Q: The target is the DUF1659 domain-containing protein from Shouchella shacheensis: MTSKLPISTRLGLVMQAGFDEQDNPIVRRSSYAVQSDADLEQLLAVADVFRSLCSLPVTDVTLSENSYLMA

The starting nanobody, numbered sequentially along its chain, is: QVQLQESGGGSVQAGGSLTLSCAASGYISSNIAIGWFRQAPGKENEGVAAITFGKPLITYADSVKGRFTISRDNAKDTVYLRMNSLKPEDTAIYYCASVARNPRSGNRPSYWGQGTQVTVSS

Backbone model:
């Protein structure tokens, strides 16, 4: 029987910090460790709190999950 | 609306401890989150920790994980930040904040207080 065993889960904020000399967006990232079984609505509530004090526009909110595959 | 009042700041020597409090009043829903932030001179605001009031979801910045603990007392609608093993780089004004979210209107007003100063001397 196959399964996943969580290693880490991270909530991320992706922000635009302007543009470089080639007109490419400059991206800044913050990330926070979260519980592997976190409710998505609660994750968005936490992201909203951190976004509210960010002086840069937040372009994306991400969830990164890493797990072992188990047999 | 949620109103927030922080307290508990002060001066300590490196290695010391402080506990900050954030008293919340007004309407509190199960999806509301309260977070702690800090601003050191010449730096941008840094998110420190957050907790939700429904089923608890706790987050920490990597810079404080293992040293700071966020908790809540639902009976008093109060969120605490226990800060242990304090370092001079933890010196900052600490704010608590909340954002009400209304999915239908997209309205996300922010609420926070005046801040409380934490100073850690070497």
């Amino acid at each position: 029987m196959t399964s996943k065993l969580p290693i880490s889960t991270r909530l991320g904020l992706v922000m635009q910090a302007g543009f470089d000399e080639q007109d490419n967006p400059i991206v800044r990232r913050s990330s926070y460790a979260v519980q592997s079984d976190a409710d998505l609505e609660q994750l968005l509530a936490v992201a909203d709190v951190f976004r509210s004090l960010c002086s840069l526009p937040v372009t994306d909110v991400t969830l990164s999950e890493n797990s072992y595959l188990m047999a | 609306q949620v109103q927030l009042q922080e307290s508990g700041g002060g001066s300590v020597q490196a290695g010391g401890s402080l506990t900050l409090s954030c008293a919340a009043s007004g309407y509190i829903s199960s999806n509301i989150a309260i977070g702690w932030f800090r601003q050191a001179p010449g730096k941008e605001n840094e998110g420190v920790a957050a907790i939700t009031f429904g089923k608890p979801l706790i987050t920490y910045a990597d810079s404080v994980k293992g040293r700071f603990t966020i908790s809540r007392d639902n009976a008093k609608d109060t969120v605490y930040l226990r800060m242990n093993s304090l370092k001079p780089e933890d010196t900052a004004i600490y704010y608590c904040a909340s954002v009400a979210r209304n999915p239908r209107s997209g309205n996300r007003p922010s609420y926070w207080g005046q801040g409380t100063q934490v100073t850690v001397s070497s």

A: Every structure and outcome here is a prediction, and none rests on a binding measurement.

Q: What does the first trial, L57V/I58M in the binder's CDR2, do?

A: It is predicted to be strongly beneficial and becomes the template. V57 keeps leucine's hydrophobic contacts with target A38, Q42 and L43, giving up only Q35, while position 58 keeps its backbone hydrogen bond to Q35. Binder P56 gains a backbone bond to target Q35 and Y60 to target A33, though K55 loses one to Q42. The loop may settle better around a smaller residue, but neither replacement is tested alone.

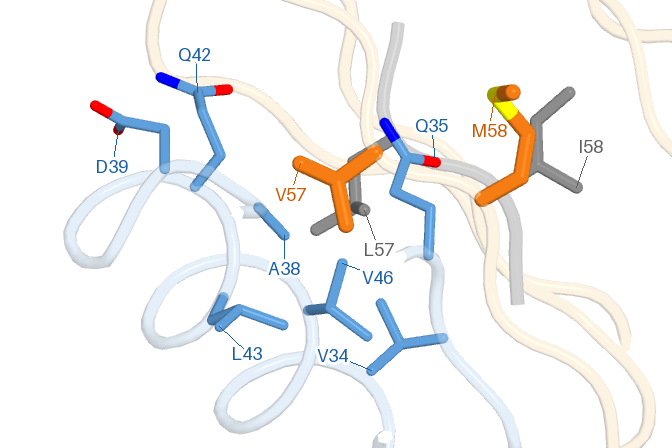
L57V/I58M near target Q35, A38, Q42 and L43, with old side chains gray, new ones orange and target residues blue. Throughout, dashed lines are the polar contacts of just the one model drawn; the text counts only contacts that most of the models share.

Q: What about V57N with R101H in CDR3?

A: The pair is predicted to be severely damaging. The polar N57 touches only target A38, letting go of Q42 and L43, and H101 lacks arginine's salt bridge to target D48. Either loss could contribute.

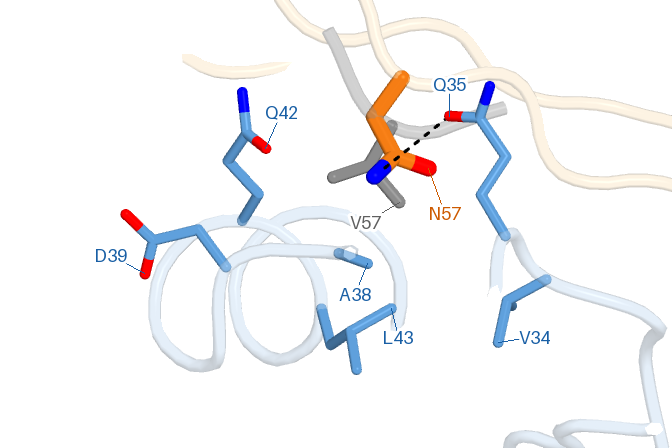
V57N beside target A38, Q42 and L43.

Q: How does V57R/V99T, again spanning CDR2 and CDR3, fare?

A: It is predicted to be deleterious. R57 forms a salt bridge with target D37 but leaves L43, while T99 retains valine's contacts with target D48 and V49. A new charge pair apparently does not make up for lost hydrophobic packing.

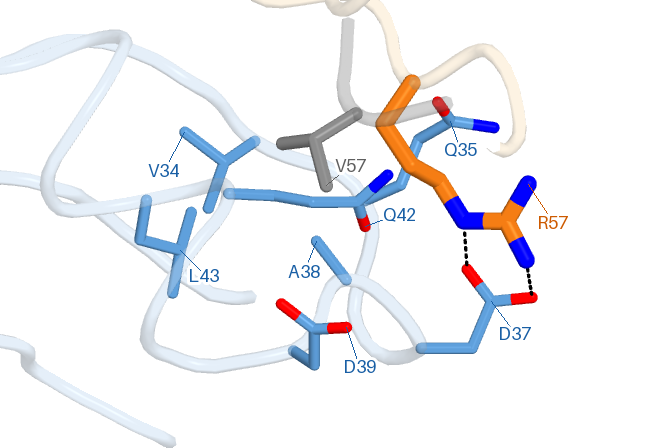
V57R with target D37, A38, Q42 and L43.

Q: And G54P in CDR2 with V99L?

A: The combination is predicted to be damaging. P54 loses glycine's faint contact with target Q42, and the longer L99 adds target A45. Elsewhere, binder V57 parts from target L43, and W112 from L53. A stiffer loop or the extra bulk may shift the fit.

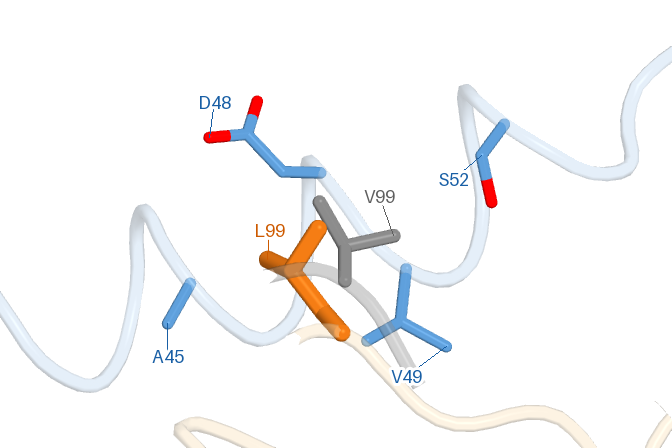
V99L near target A45, D48 and V49.

Q: What follows from M58G/R101K?

A: This trial is predicted to be deleterious. G58 still bonds to target Q35, which takes only a backbone, but K101 does not maintain the salt bridge to D48. Binder K55 gains one with target D37, while V57 again loses target L43, perhaps because glycine loosens the loop.

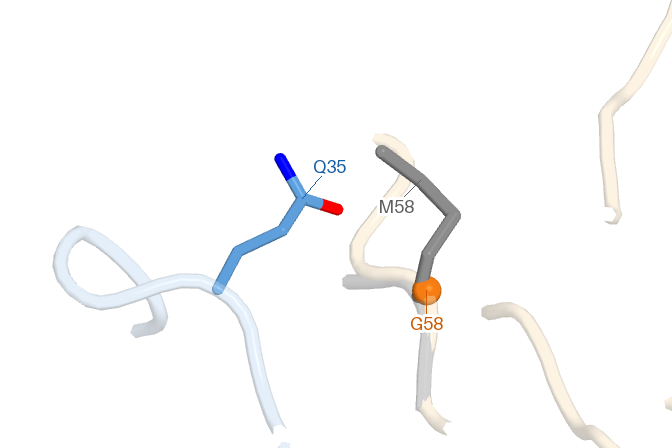
M58G beside target Q35.

Q: What happens with P56G in CDR2 and P109K in CDR3?

A: Together they are predicted to be advantageous, and both enter the template. G56 only grazes target Q35 and Q42, and the backbone bonds from binder positions 56 and 58 to Q35 disappear. Binder K55, however, now rests against target Q42 and bonds to it through the backbone. Position 109 has no stable contact before or after. Removing proline may let a loop relax, but the contacts do not clearly explain the gain.

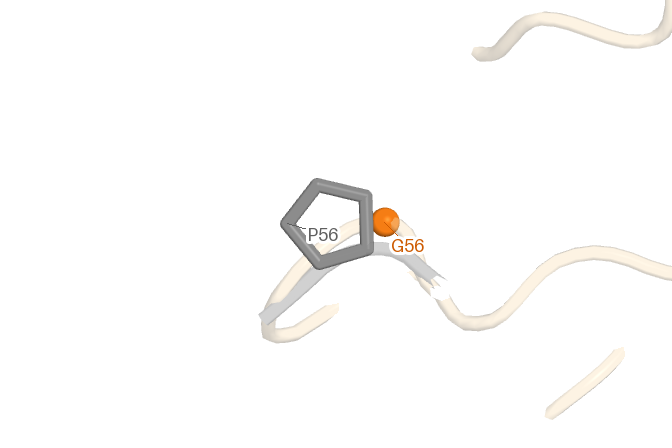
P56G, with no target residue near enough to show.

Q: What of V57S/R101F?

A: It is predicted to be highly deleterious. The complex cannot be modelled reliably, so the new contacts are unknown. The replacements remove the valine that met target A38, Q42 and L43 and the arginine that paired with D48.

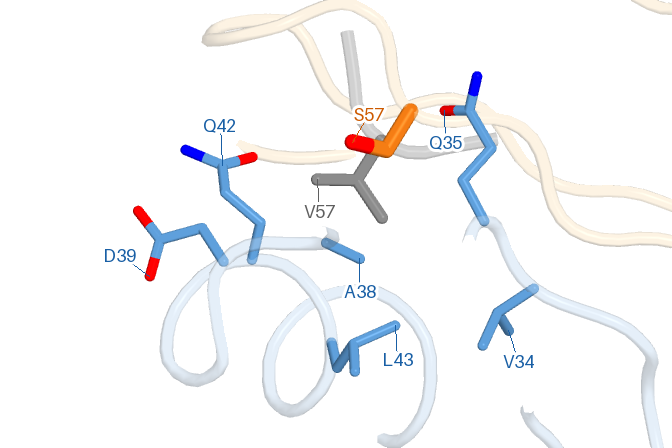
V57S with target A38, Q42 and L43.

Q: What does T59A in CDR2 do by itself?

A: It is predicted to be beneficial and joins the template. Threonine lay against target V34 and V46, whereas alanine meets F50. Binder M58 regains its backbone bond to target Q35 and also packs there, though binder A50 loses target V46. A small side chain without a hydroxyl probably suits this hydrophobic patch better.

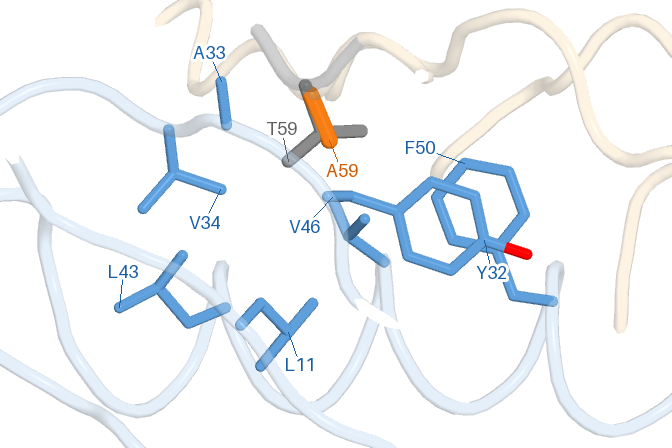
T59A among target V34, V46 and F50.

Q: How about A33F in CDR1 with V57L?

A: These replacements are predicted to be strongly damaging. Binder F33 trades alanine's contacts with target A45 and V46 for V49, F50 and L53. L57 keeps target Q42 and L43 but swaps A38 for V46. Binder T52 stops packing on target Q42, and framework N45 on L53. The added bulk seems to displace the binder along the target's helix.

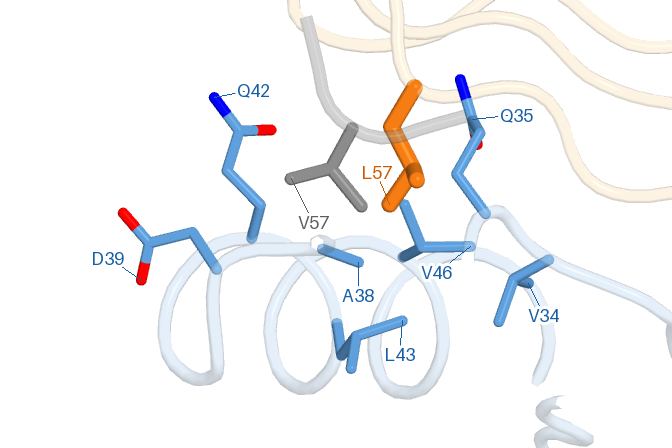
V57L near target A38, Q42, L43 and V46.

Q: And N31S in CDR1 with G54S?

A: The pair is predicted to be neutral, so the template stands. Binder position 31 loses its hydrogen bond to target Q42, while S54 makes one where glycine hardly touched. One bond may simply substitute for the other.

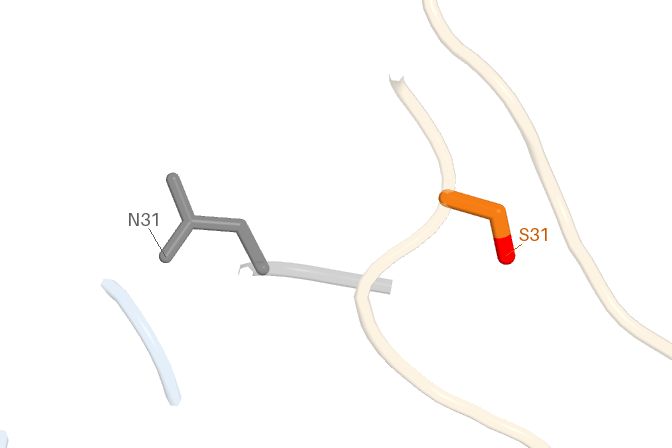
N31S, with the old binder overlaid on the new pose and no target residue near enough to show.

Q: What is the effect of N31M/V57E?

A: It is predicted to be severely deleterious. Binder M31 loses the bond to target Q42. E57 bonds to the backbone of target D39 but abandons L43, and binder M58 detaches from Q35. A carboxylate plausibly fits poorly between a hydrophobic residue and an acidic loop.

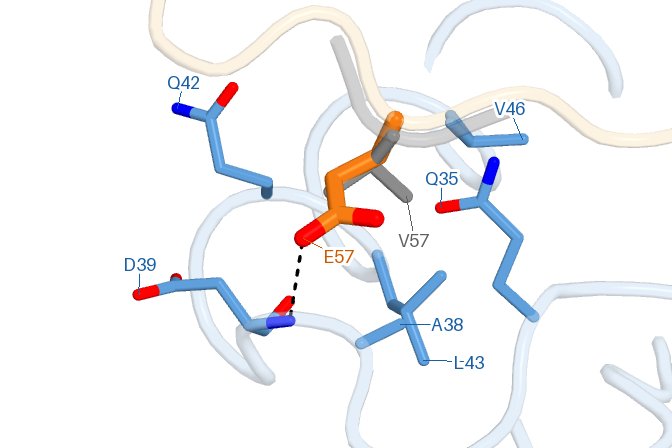
V57E beside target A38, D39, Q42 and L43.

Q: What about G35I in CDR1?

A: On its own it is predicted to be damaging. Glycine just brushed target V49, whereas isoleucine packs against V49, F50 and L53. However, binder F37 loses target V49 and F50, and N45 loses L53. The new side chain appears to compete with the framework for the same surface.

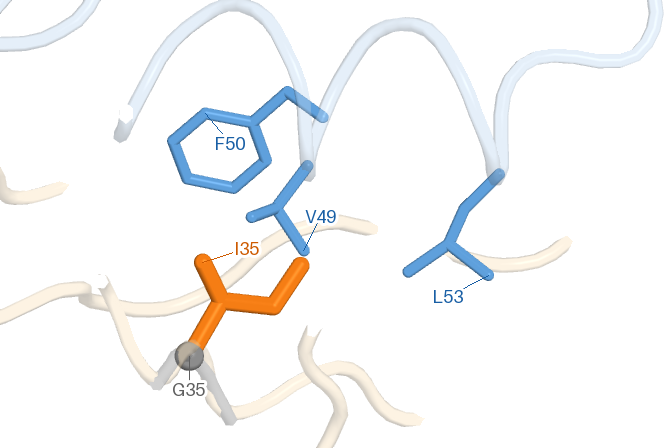
G35I facing target V49, F50 and L53.

Q: And G35P at the same position?

A: Proline, too, is predicted to be deleterious. It reaches target V49 and L53, but binder F37 loses V49, N45 loses L53 and A59 loses F50. Both results suggest that glycine leaves room for its neighbours to pack.

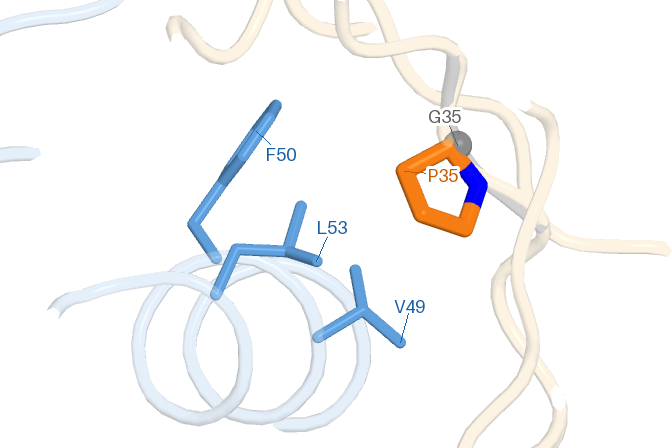
G35P facing target V49, F50 and L53.

Q: What does R101G do alone?

A: It is predicted to be tolerated, with no real gain, and is not kept. The salt bridge from position 101 to target D48 vanishes, yet binder R108 still supplies one. This suggests that the earlier trials replacing R101 suffered mainly from their accompanying replacements, although the templates differ.

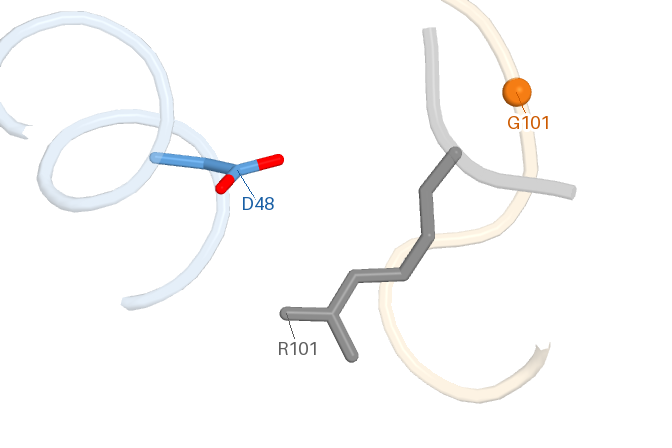
R101G near target D48.

Q: How does A33L/G35I fare?

A: It is predicted to be highly damaging. Binder L33 keeps target A45 but exchanges V46 for V49, which I35 also contacts, along with F50. Binder F37 again loses V49, and N45 loses L53. The drop exceeds that for G35I alone, suggesting that bulk at binder position 33 adds to the crowding.

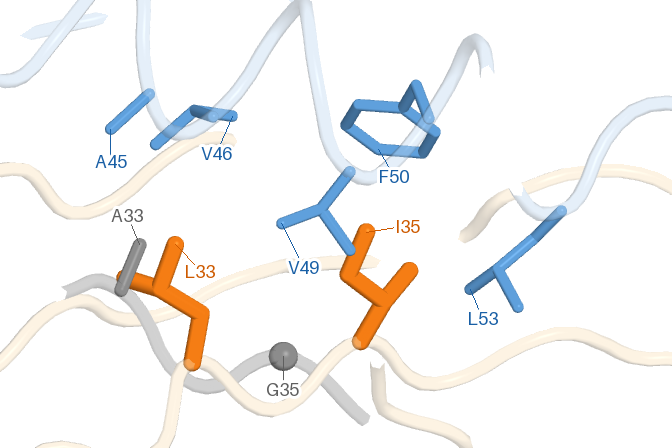
A33L/G35I against target A45, V46, V49 and F50.

Q: What about T52S in CDR2 with R101Y?

A: This trial is predicted to be neutral and leaves the template unchanged. Serine retains the hydroxyl and, like threonine, bonds to and packs against target Q42. Y101 makes no lasting contact, so the salt bridge to target D48 again looks dispensable.

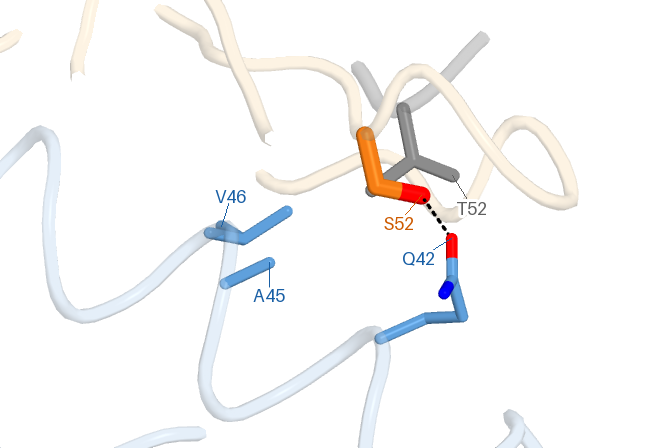
T52S near target Q42, A45 and V46.

Q: And V99T alone?

A: It is predicted to be tolerated but no better, so valine stays. The similarly shaped threonine keeps the contact with target D48, bonds to its backbone and adds V49. That points to V57R as the likelier cause of the earlier V57R/V99T result.

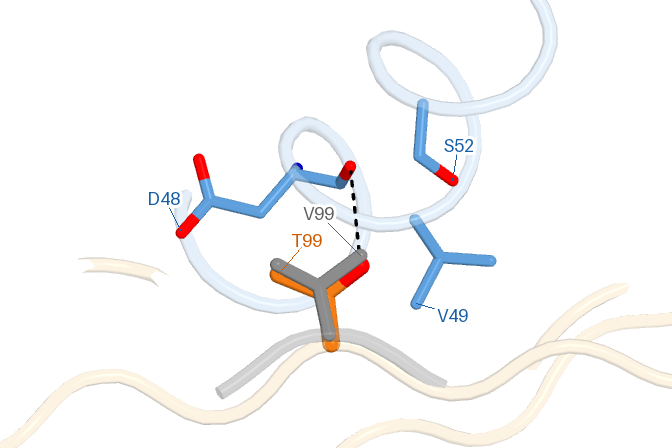
V99T beside target D48 and V49.

Q: Which design is best overall?

A: The template carrying P56G/L57V/I58M/T59A/P109K, whose interface is confidently modelled and which is predicted to be far better than the start: QVQLQESGGGSVQAGGSLTLSCAASGYISSNIAIGWFRQAPGKENEGVAAITFGKGVMAYADSVKGRFTISRDNAKDTVYLRMNSLKPEDTAIYYCASVARNPRSGNRKSYWGQGTQVTVSS

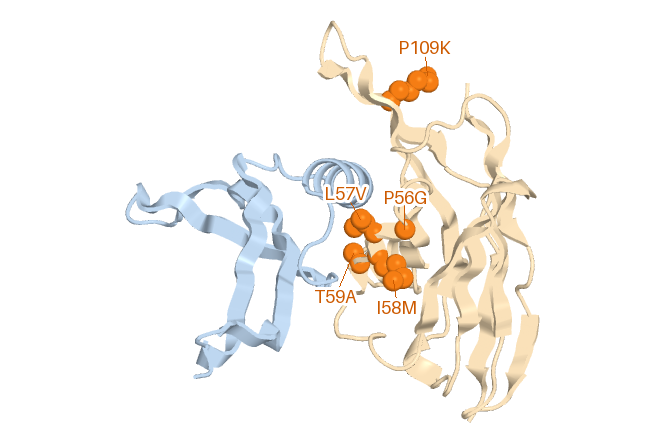
The final complex, with the target pale blue, the binder pale orange and side chains that differ from the start as orange spheres.

Q: What does this target want from a binder?

A: The predictions favor compact, mostly nonpolar side chains against the target's helix from Q42 to L53. On the binder, that means valine at 57 against target A38, Q42 and L43, alanine at 59 against F50, and alanine at 33 and glycine at 35, which seem to leave F37 room to cover V49, F50 and L53.

Around this core, binder N31, T52 and K55 hydrogen-bond to target Q42, and the backbones of M58 and Y60 bond to target Q35 and A33. Salt bridges join binder E44, K55, D62 and R108 to target R28, D39, R10 and D48, respectively, though these are not tested directly. Binder position 52 accepts serine, 99 accepts threonine, and 101 can do without its charge.

The predictions disfavor added bulk at binder positions 33 and 35, and polar or charged residues at 57, although 33 and 57 are only ever changed alongside another position. Extra contacts tend not to help when they displace the packing already there.